# Mutating a nanobody against ribosomal protein bL21

The target is large ribosomal subunit protein bL21 from the Microgenomates group.

Target sequence: MKYAVMAISGSQYLVEESKQYTVDRLKAKEGDKLNSNQVLLIVDDKSVKIGQPLVKDAKIEYKVIKHYKGKKLRVFTYKAKSRYRRRIGFRPYLTDIQILKISTATKAKK

Starting nanobody, numbered sequentially along the chain: DVQLVESGGGLVNPGGSLRLSCAASGRTSRIATMGWFRQAPGKEREFVVAITGIPGRPDAVSLEGRFTISRDNAKNTVYLQINSLRPEDTAVYYCASSGPGRRLGSESPEDYDYWGQGTLVTVSS

All structures here are generated by a model, and every effect on binding is predicted from them rather than measured.

## 1. P55F and P100L

Two binder prolines are replaced: P55 in CDR2, which rests against target L41 and I50, and P100 in CDR3, which lies on target L14. Checked in silico, the pair looks like a large downgrade. The model cannot place the variant reliably. Either larger side chain may crowd its site, or the loops may need proline's stiffness. The starting design remains the parent.

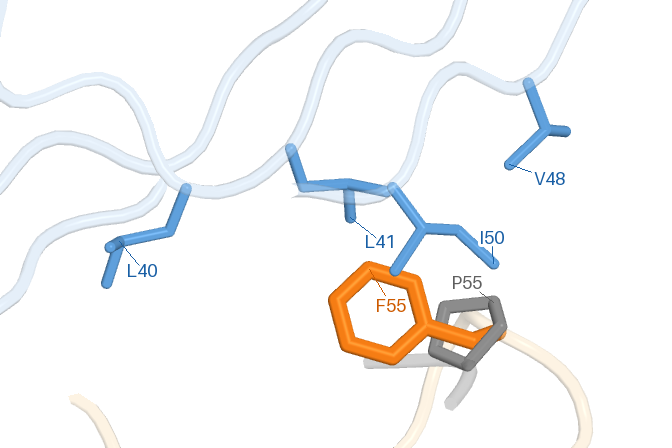
P55F laid onto the parent's pose near target L41, V48 and I50, with the old side chain gray, the new one orange and target residues blue. Dashes in these pictures mark polar contacts in a single prediction; the text goes by what most predictions agree on, which may be fewer bonds.

## 2. L104Y

L104 in CDR3 sits against target V5, Q12 and Y13, and its backbone hydrogen-bonds to that of Q12. It would seem that L104Y leaves predicted affinity lower. No dependable pose emerges. A long aromatic side chain with a polar tip probably fits poorly where leucine lies close to the target's strands, and the parent is kept.

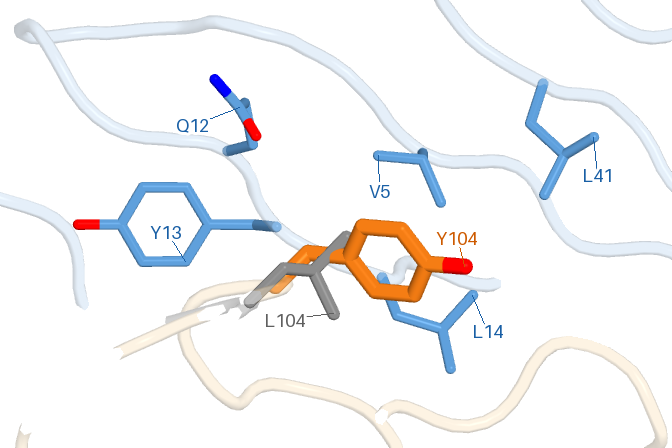
L104Y beside target V5, Q12, Y13, L14 and L41.

## 3. I54W, R103F and E110Y

I54 in CDR2 touches target V5 and L41. In CDR3, R103 lies along target S11 and Y13 and forms a salt bridge with D24, while binder E110 has no regular partner. Should the binder carry all three mutations, its affinity is predicted to fall sharply. The complex becomes too uncertain to read. Phenylalanine cannot make the salt bridge and tryptophan may be too bulky, but their effects cannot be separated. None is kept.

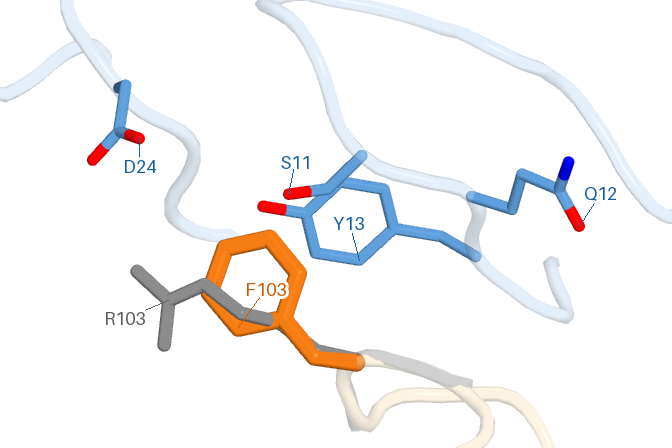
R103F superimposed on the parent's pose, with target S11, Y13 and D24.

## 4. G56M, P109V and E110L

G56 in CDR2 only grazes target I50, and P109 and E110 in CDR3 make no lasting contact. Checked in silico, this set looks like a wash. The binder shifts, with M56 against target V48 and I50, L110 against target L73, and V109 still free. The added hydrophobic contacts bring no net predicted gain, perhaps because the shift costs something elsewhere. The parent stands.

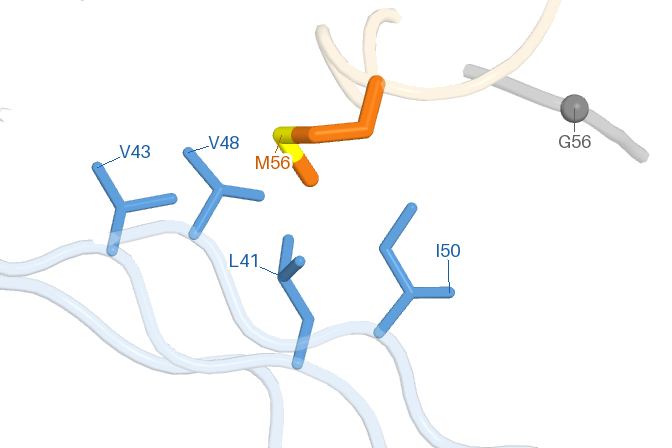
G56M near target V48 and I50, with the parent laid onto the new pose.

## 5. P55Y and R103L

Binder P55 contacts target L41 and I50, and binder R103 meets target S11, Y13 and D24. It would seem that P55Y with R103L leaves computed affinity much lower. The model finds no convincing arrangement. Leucine offers a hydrocarbon surface but no charge for target D24, and tyrosine may disturb CDR2; either could be responsible. Both are dropped.

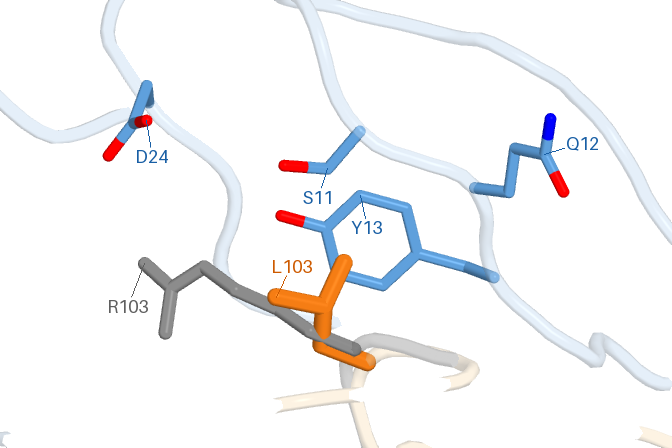
R103L overlaid on the parent's pose, beside target S11, Y13 and D24.

## 6. L104I

Binder L104, which touches target V5, Q12 and Y13, becomes its isomer. Should the binder carry L104I, its affinity is expected to rise. I104 keeps the same neighbors and the backbone hydrogen bond to target Q12, while the overall pose shifts. Isoleucine branches at the β-carbon and favors an extended backbone, so it may suit pairing with a target strand without tyrosine's bulk. This variant becomes the parent.

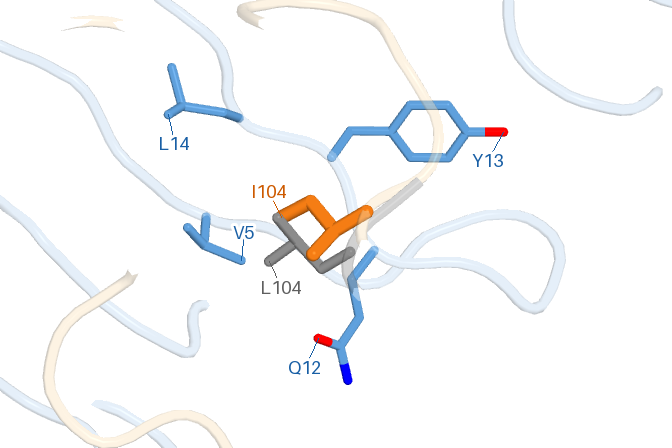
L104I among target V5, Q12, Y13 and L14.

## 7. G101A

G101 in CDR3 shares a backbone hydrogen bond with target L14. Checked in silico, G101A looks like a severe downgrade. A single added methyl group leaves the model without a trustworthy pose. The close approach of the two backbones may leave no room for a side chain, or the loop may need angles that only glycine adopts easily. G101 stays.

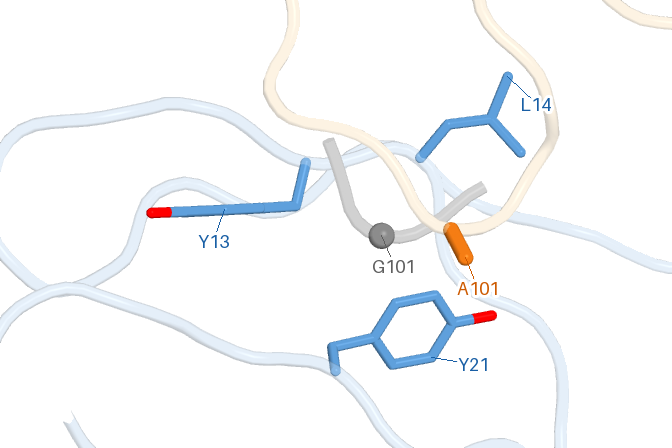
G101A next to target Y13, L14 and Y21.

## 8. R103W

Binder R103, which lies on target S11 and Y13 and pairs with D24, is now mutated alone. It would seem that R103W leaves predicted affinity far lower. The variant's placement is unresolved. Arginine likely fits because its flexible stem can follow the tyrosine ring while its charged tip reaches the aspartate, a combination that rigid, neutral tryptophan cannot offer. The parent is unchanged.

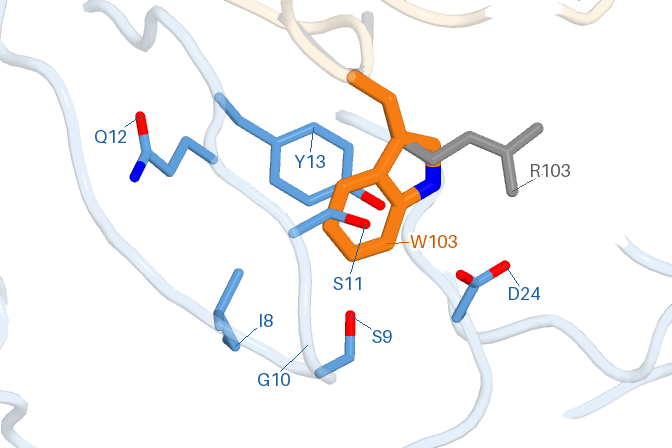
R103W laid onto the parent's pose, with target S11, Q12, Y13 and D24.

## 9. S29I and G101R

S29 in CDR1 brushes target M1, and binder G101 bonds to the backbone of target L14. Should the binder carry S29I and G101R, its modelled affinity will fall steeply. No clear binding mode results. Since even alanine is poorly tolerated at 101, arginine there is the likelier cause, though S29I is not tested alone. Neither is carried forward.

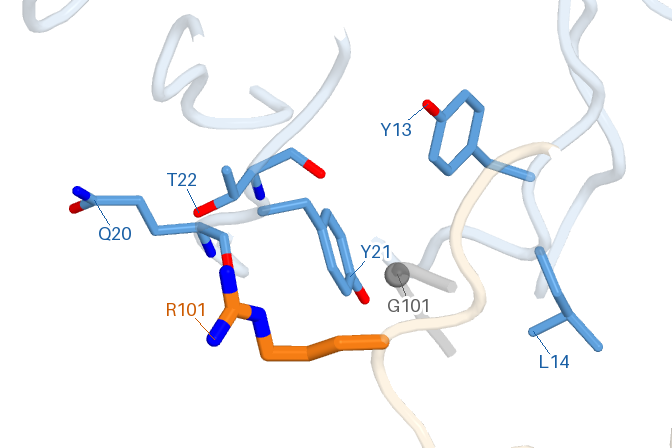
G101R placed on the parent's pose, near target Y13, L14 and Y21.

## 10. R103E and S108I

Binder R103 contacts target S11, Y13 and D24, whereas S108, also in CDR3, has no consistent contact. Checked in silico, the pair looks like a major downgrade. The model settles on no pose. Glutamate would put a negative charge near target D24, plausibly turning attraction into repulsion; the share due to S108I is unknown. Both are discarded.

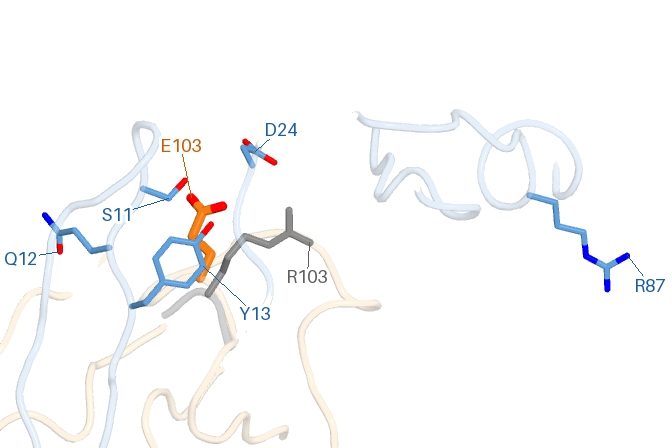
R103E with target S11, Y13, D24 and R87.

## 11. P100R and E110N

In the current parent, P100 touches target Y21 as well as L14, and binder E110 rests on target L73. It would seem that P100R with E110N leaves expected affinity much lower. New contacts cannot be assigned with confidence. A long, charged side chain is probably a poor substitute for a compact ring on this hydrophobic patch, although E110N may contribute. The parent is retained.

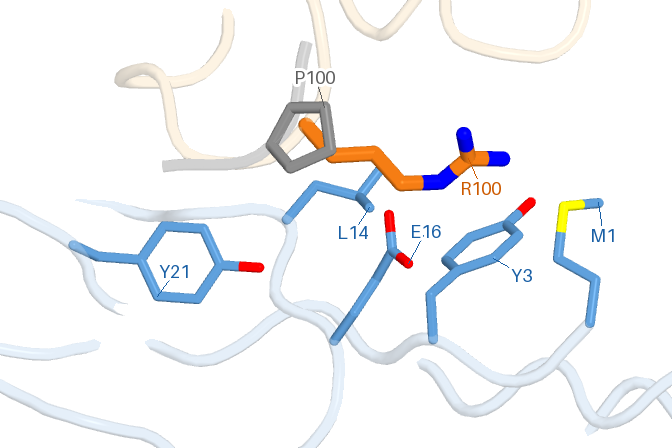
P100R near target L14, E16 and Y21.

## 12. A32L and P100V

A32 in CDR1 and P100 in CDR3 both lie against target L14, and the proline also reaches target Y21. Should the binder carry A32L and P100V, its affinity is predicted to drop a long way. The variant has no reliable docked position. Both replacements are nonpolar, which suggests that size or loop shape around target L14 matters beyond hydrophobicity. Neither is kept.

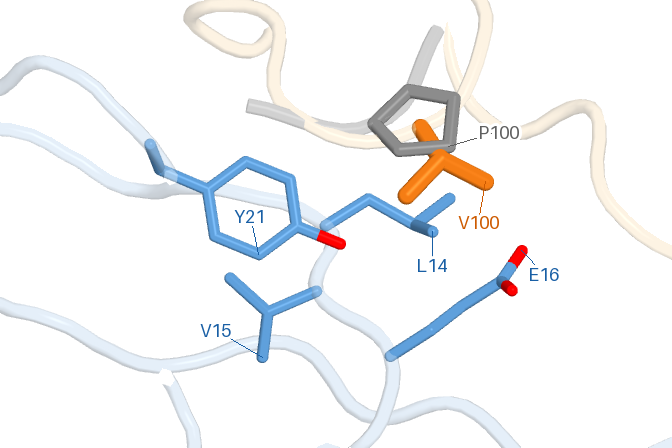
P100V beside target L14, V15, E16 and Y21.

## 13. P100H

Binder P100, on target L14 and Y21, is this time the only residue changed. Checked in silico, P100H looks like a large downgrade. The predicted pose is again uncertain. Together with the variants containing leucine, arginine and valine here, this suggests that proline both fits the patch and shapes the backbone leading into binder G101. The proline stays.

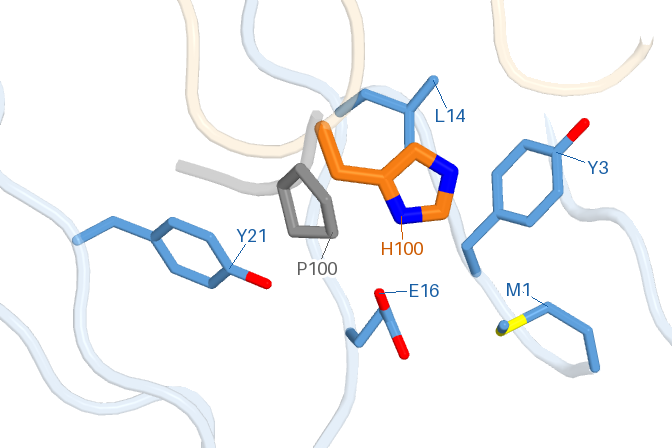
P100H with target Y3, L14, E16 and Y21.

## 14. P58N and S98A

Neither P58 in CDR2 nor S98 in CDR3 holds a contact with the target. It would seem that P58N with S98A leaves predicted affinity higher. The new residues make no regular contact either, so the contacts do not explain the gain. An indirect effect on loop conformation, from either mutation, is possible. Both join L104I in the parent.

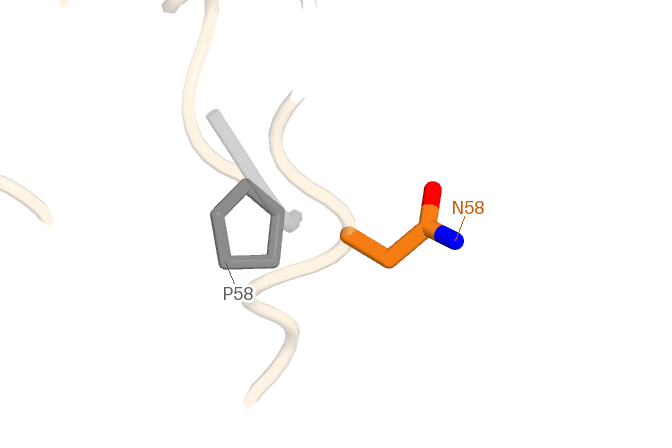
P58N, with no target residue near enough to be drawn.

## 15. R30V and G53N

R30 in CDR1 touches target M1, Y3 and E16, forming a salt bridge with the last. G53 in CDR2 has no stable target partner. Should the binder carry R30V and G53N, its computed affinity will rise. V30 rests on target M1 and gives up the salt bridge, while N53 gains no contact. A compact nonpolar residue may suit this edge of the site, or asparagine may steady CDR2; neither mutation can be credited alone. Both are carried forward.

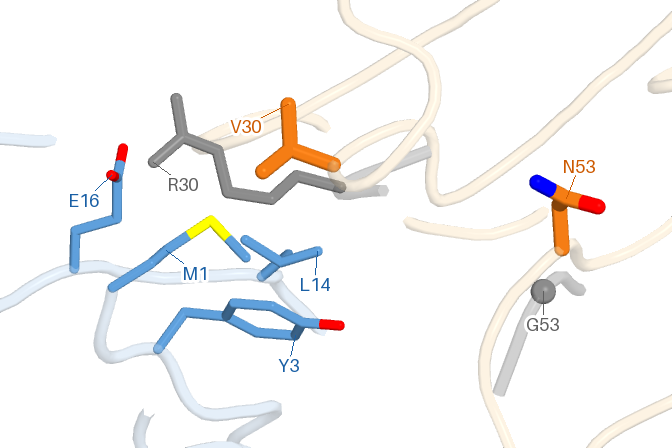
R30V and G53N, with target M1, Y3, L14 and E16.

## 16. S29R, R102K and S108A

Binder S29 skims target M1 and Y3. In CDR3, R102 makes only light contact with target Q12, Y13 and L14, and binder S108 makes none that persists. Checked in silico, the trio looks like an upgrade. R29 now lies firmly against target M1, K102 grazes target Q12 and Y13, and A108 remains free. Arginine's long stem reaching the methionine is a plausible reason, though no mutation is isolated. This variant is the new parent.

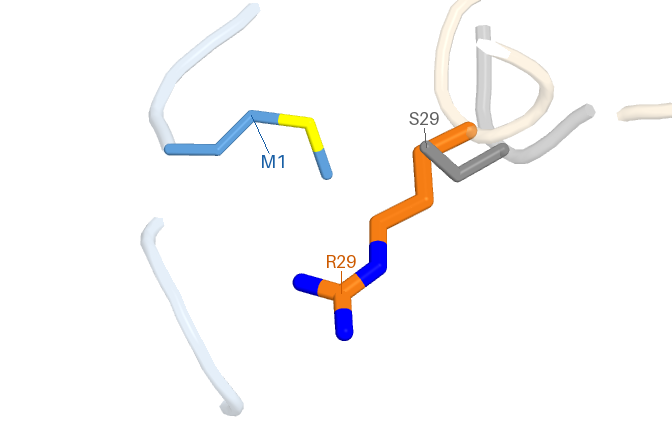
S29R beside target M1.

## 17. R29S and V30S

In this parent's CDR1, R29 rests on target M1 and V30 on target Y3. It would seem that replacing both with serine leaves modelled affinity lower. S29 only brushes target M1 and Y3, and S30 hardly reaches target L14. The pose shifts, costing binder R27 its salt bridge with target E16 and binder P100 its contact with target Y21. Small polar residues probably give CDR1 too little support, so the effect spreads. The parent is kept.

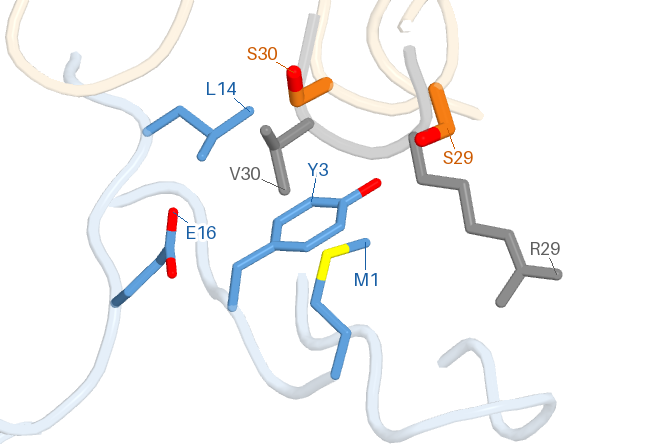
R29S and V30S near target M1, Y3, L14 and E16.

## The resulting design

The best design is variant 16, which carries S29R, R30V, G53N, P58N, S98A, R102K, L104I and S108A. It is predicted to bind far better than the starting nanobody, and its interface is modelled with confidence.

Final sequence: DVQLVESGGGLVNPGGSLRLSCAASGRTRVIATMGWFRQAPGKEREFVVAITNIPGRNDAVSLEGRFTISRDNAKNTVYLQINSLRPEDTAVYYCASAGPGKRIGSEAPEDYDYWGQGTLVTVSS

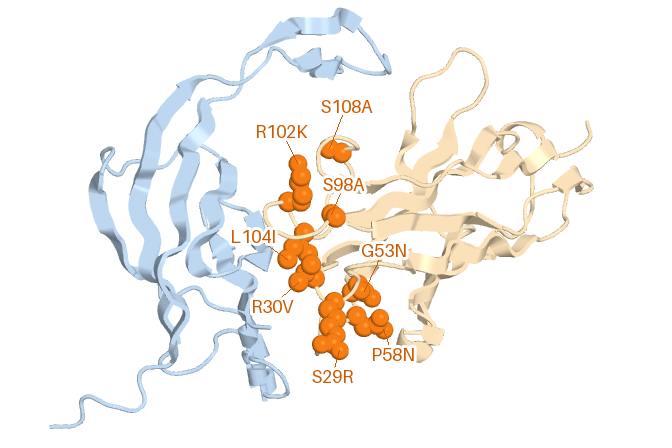
The whole final complex, with the target pale blue, the binder pale orange and side chains that differ from the start as orange spheres.

## What the target wants from a binder

The predictions favor a CDR3 that runs along the target strand from S11 to L14, with backbone hydrogen bonds from binder G101 to target L14 and from binder I104 to target Q12. They favor proline at 100 against target L14 and Y21, glycine at 101, and arginine at 103 to cover target S11 and Y13 and pair with D24. At 104, facing target V5, isoleucine does better than leucine, and tyrosine does worse. Each of these preferences has support from a single mutation.

The surrounding positions are less certain, because they change only in groups or not at all. In CDR1, the favored design keeps a small A32 on target L14, sets the hydrocarbon portions of R29 and V30 against target M1 and Y3, and pairs R27 with target E16. In CDR2, P55 lies on target L41 and V48, and R57 hydrogen-bonds to target Q12. Framework E44 touches target F76.

The predictions disfavor adding a side chain at binder position 101, removing or reversing the charge at 103, replacing P100, or reducing both 29 and 30 to serine. Aromatics at 54 or 55 and leucine at 32 are suspect, though each appears only alongside a change at 100 or 103. Extra hydrophobic contact at the rim is not enough in itself. The predicted gains come from preserving the CDR3 core, refining it conservatively and varying the loop residues around it.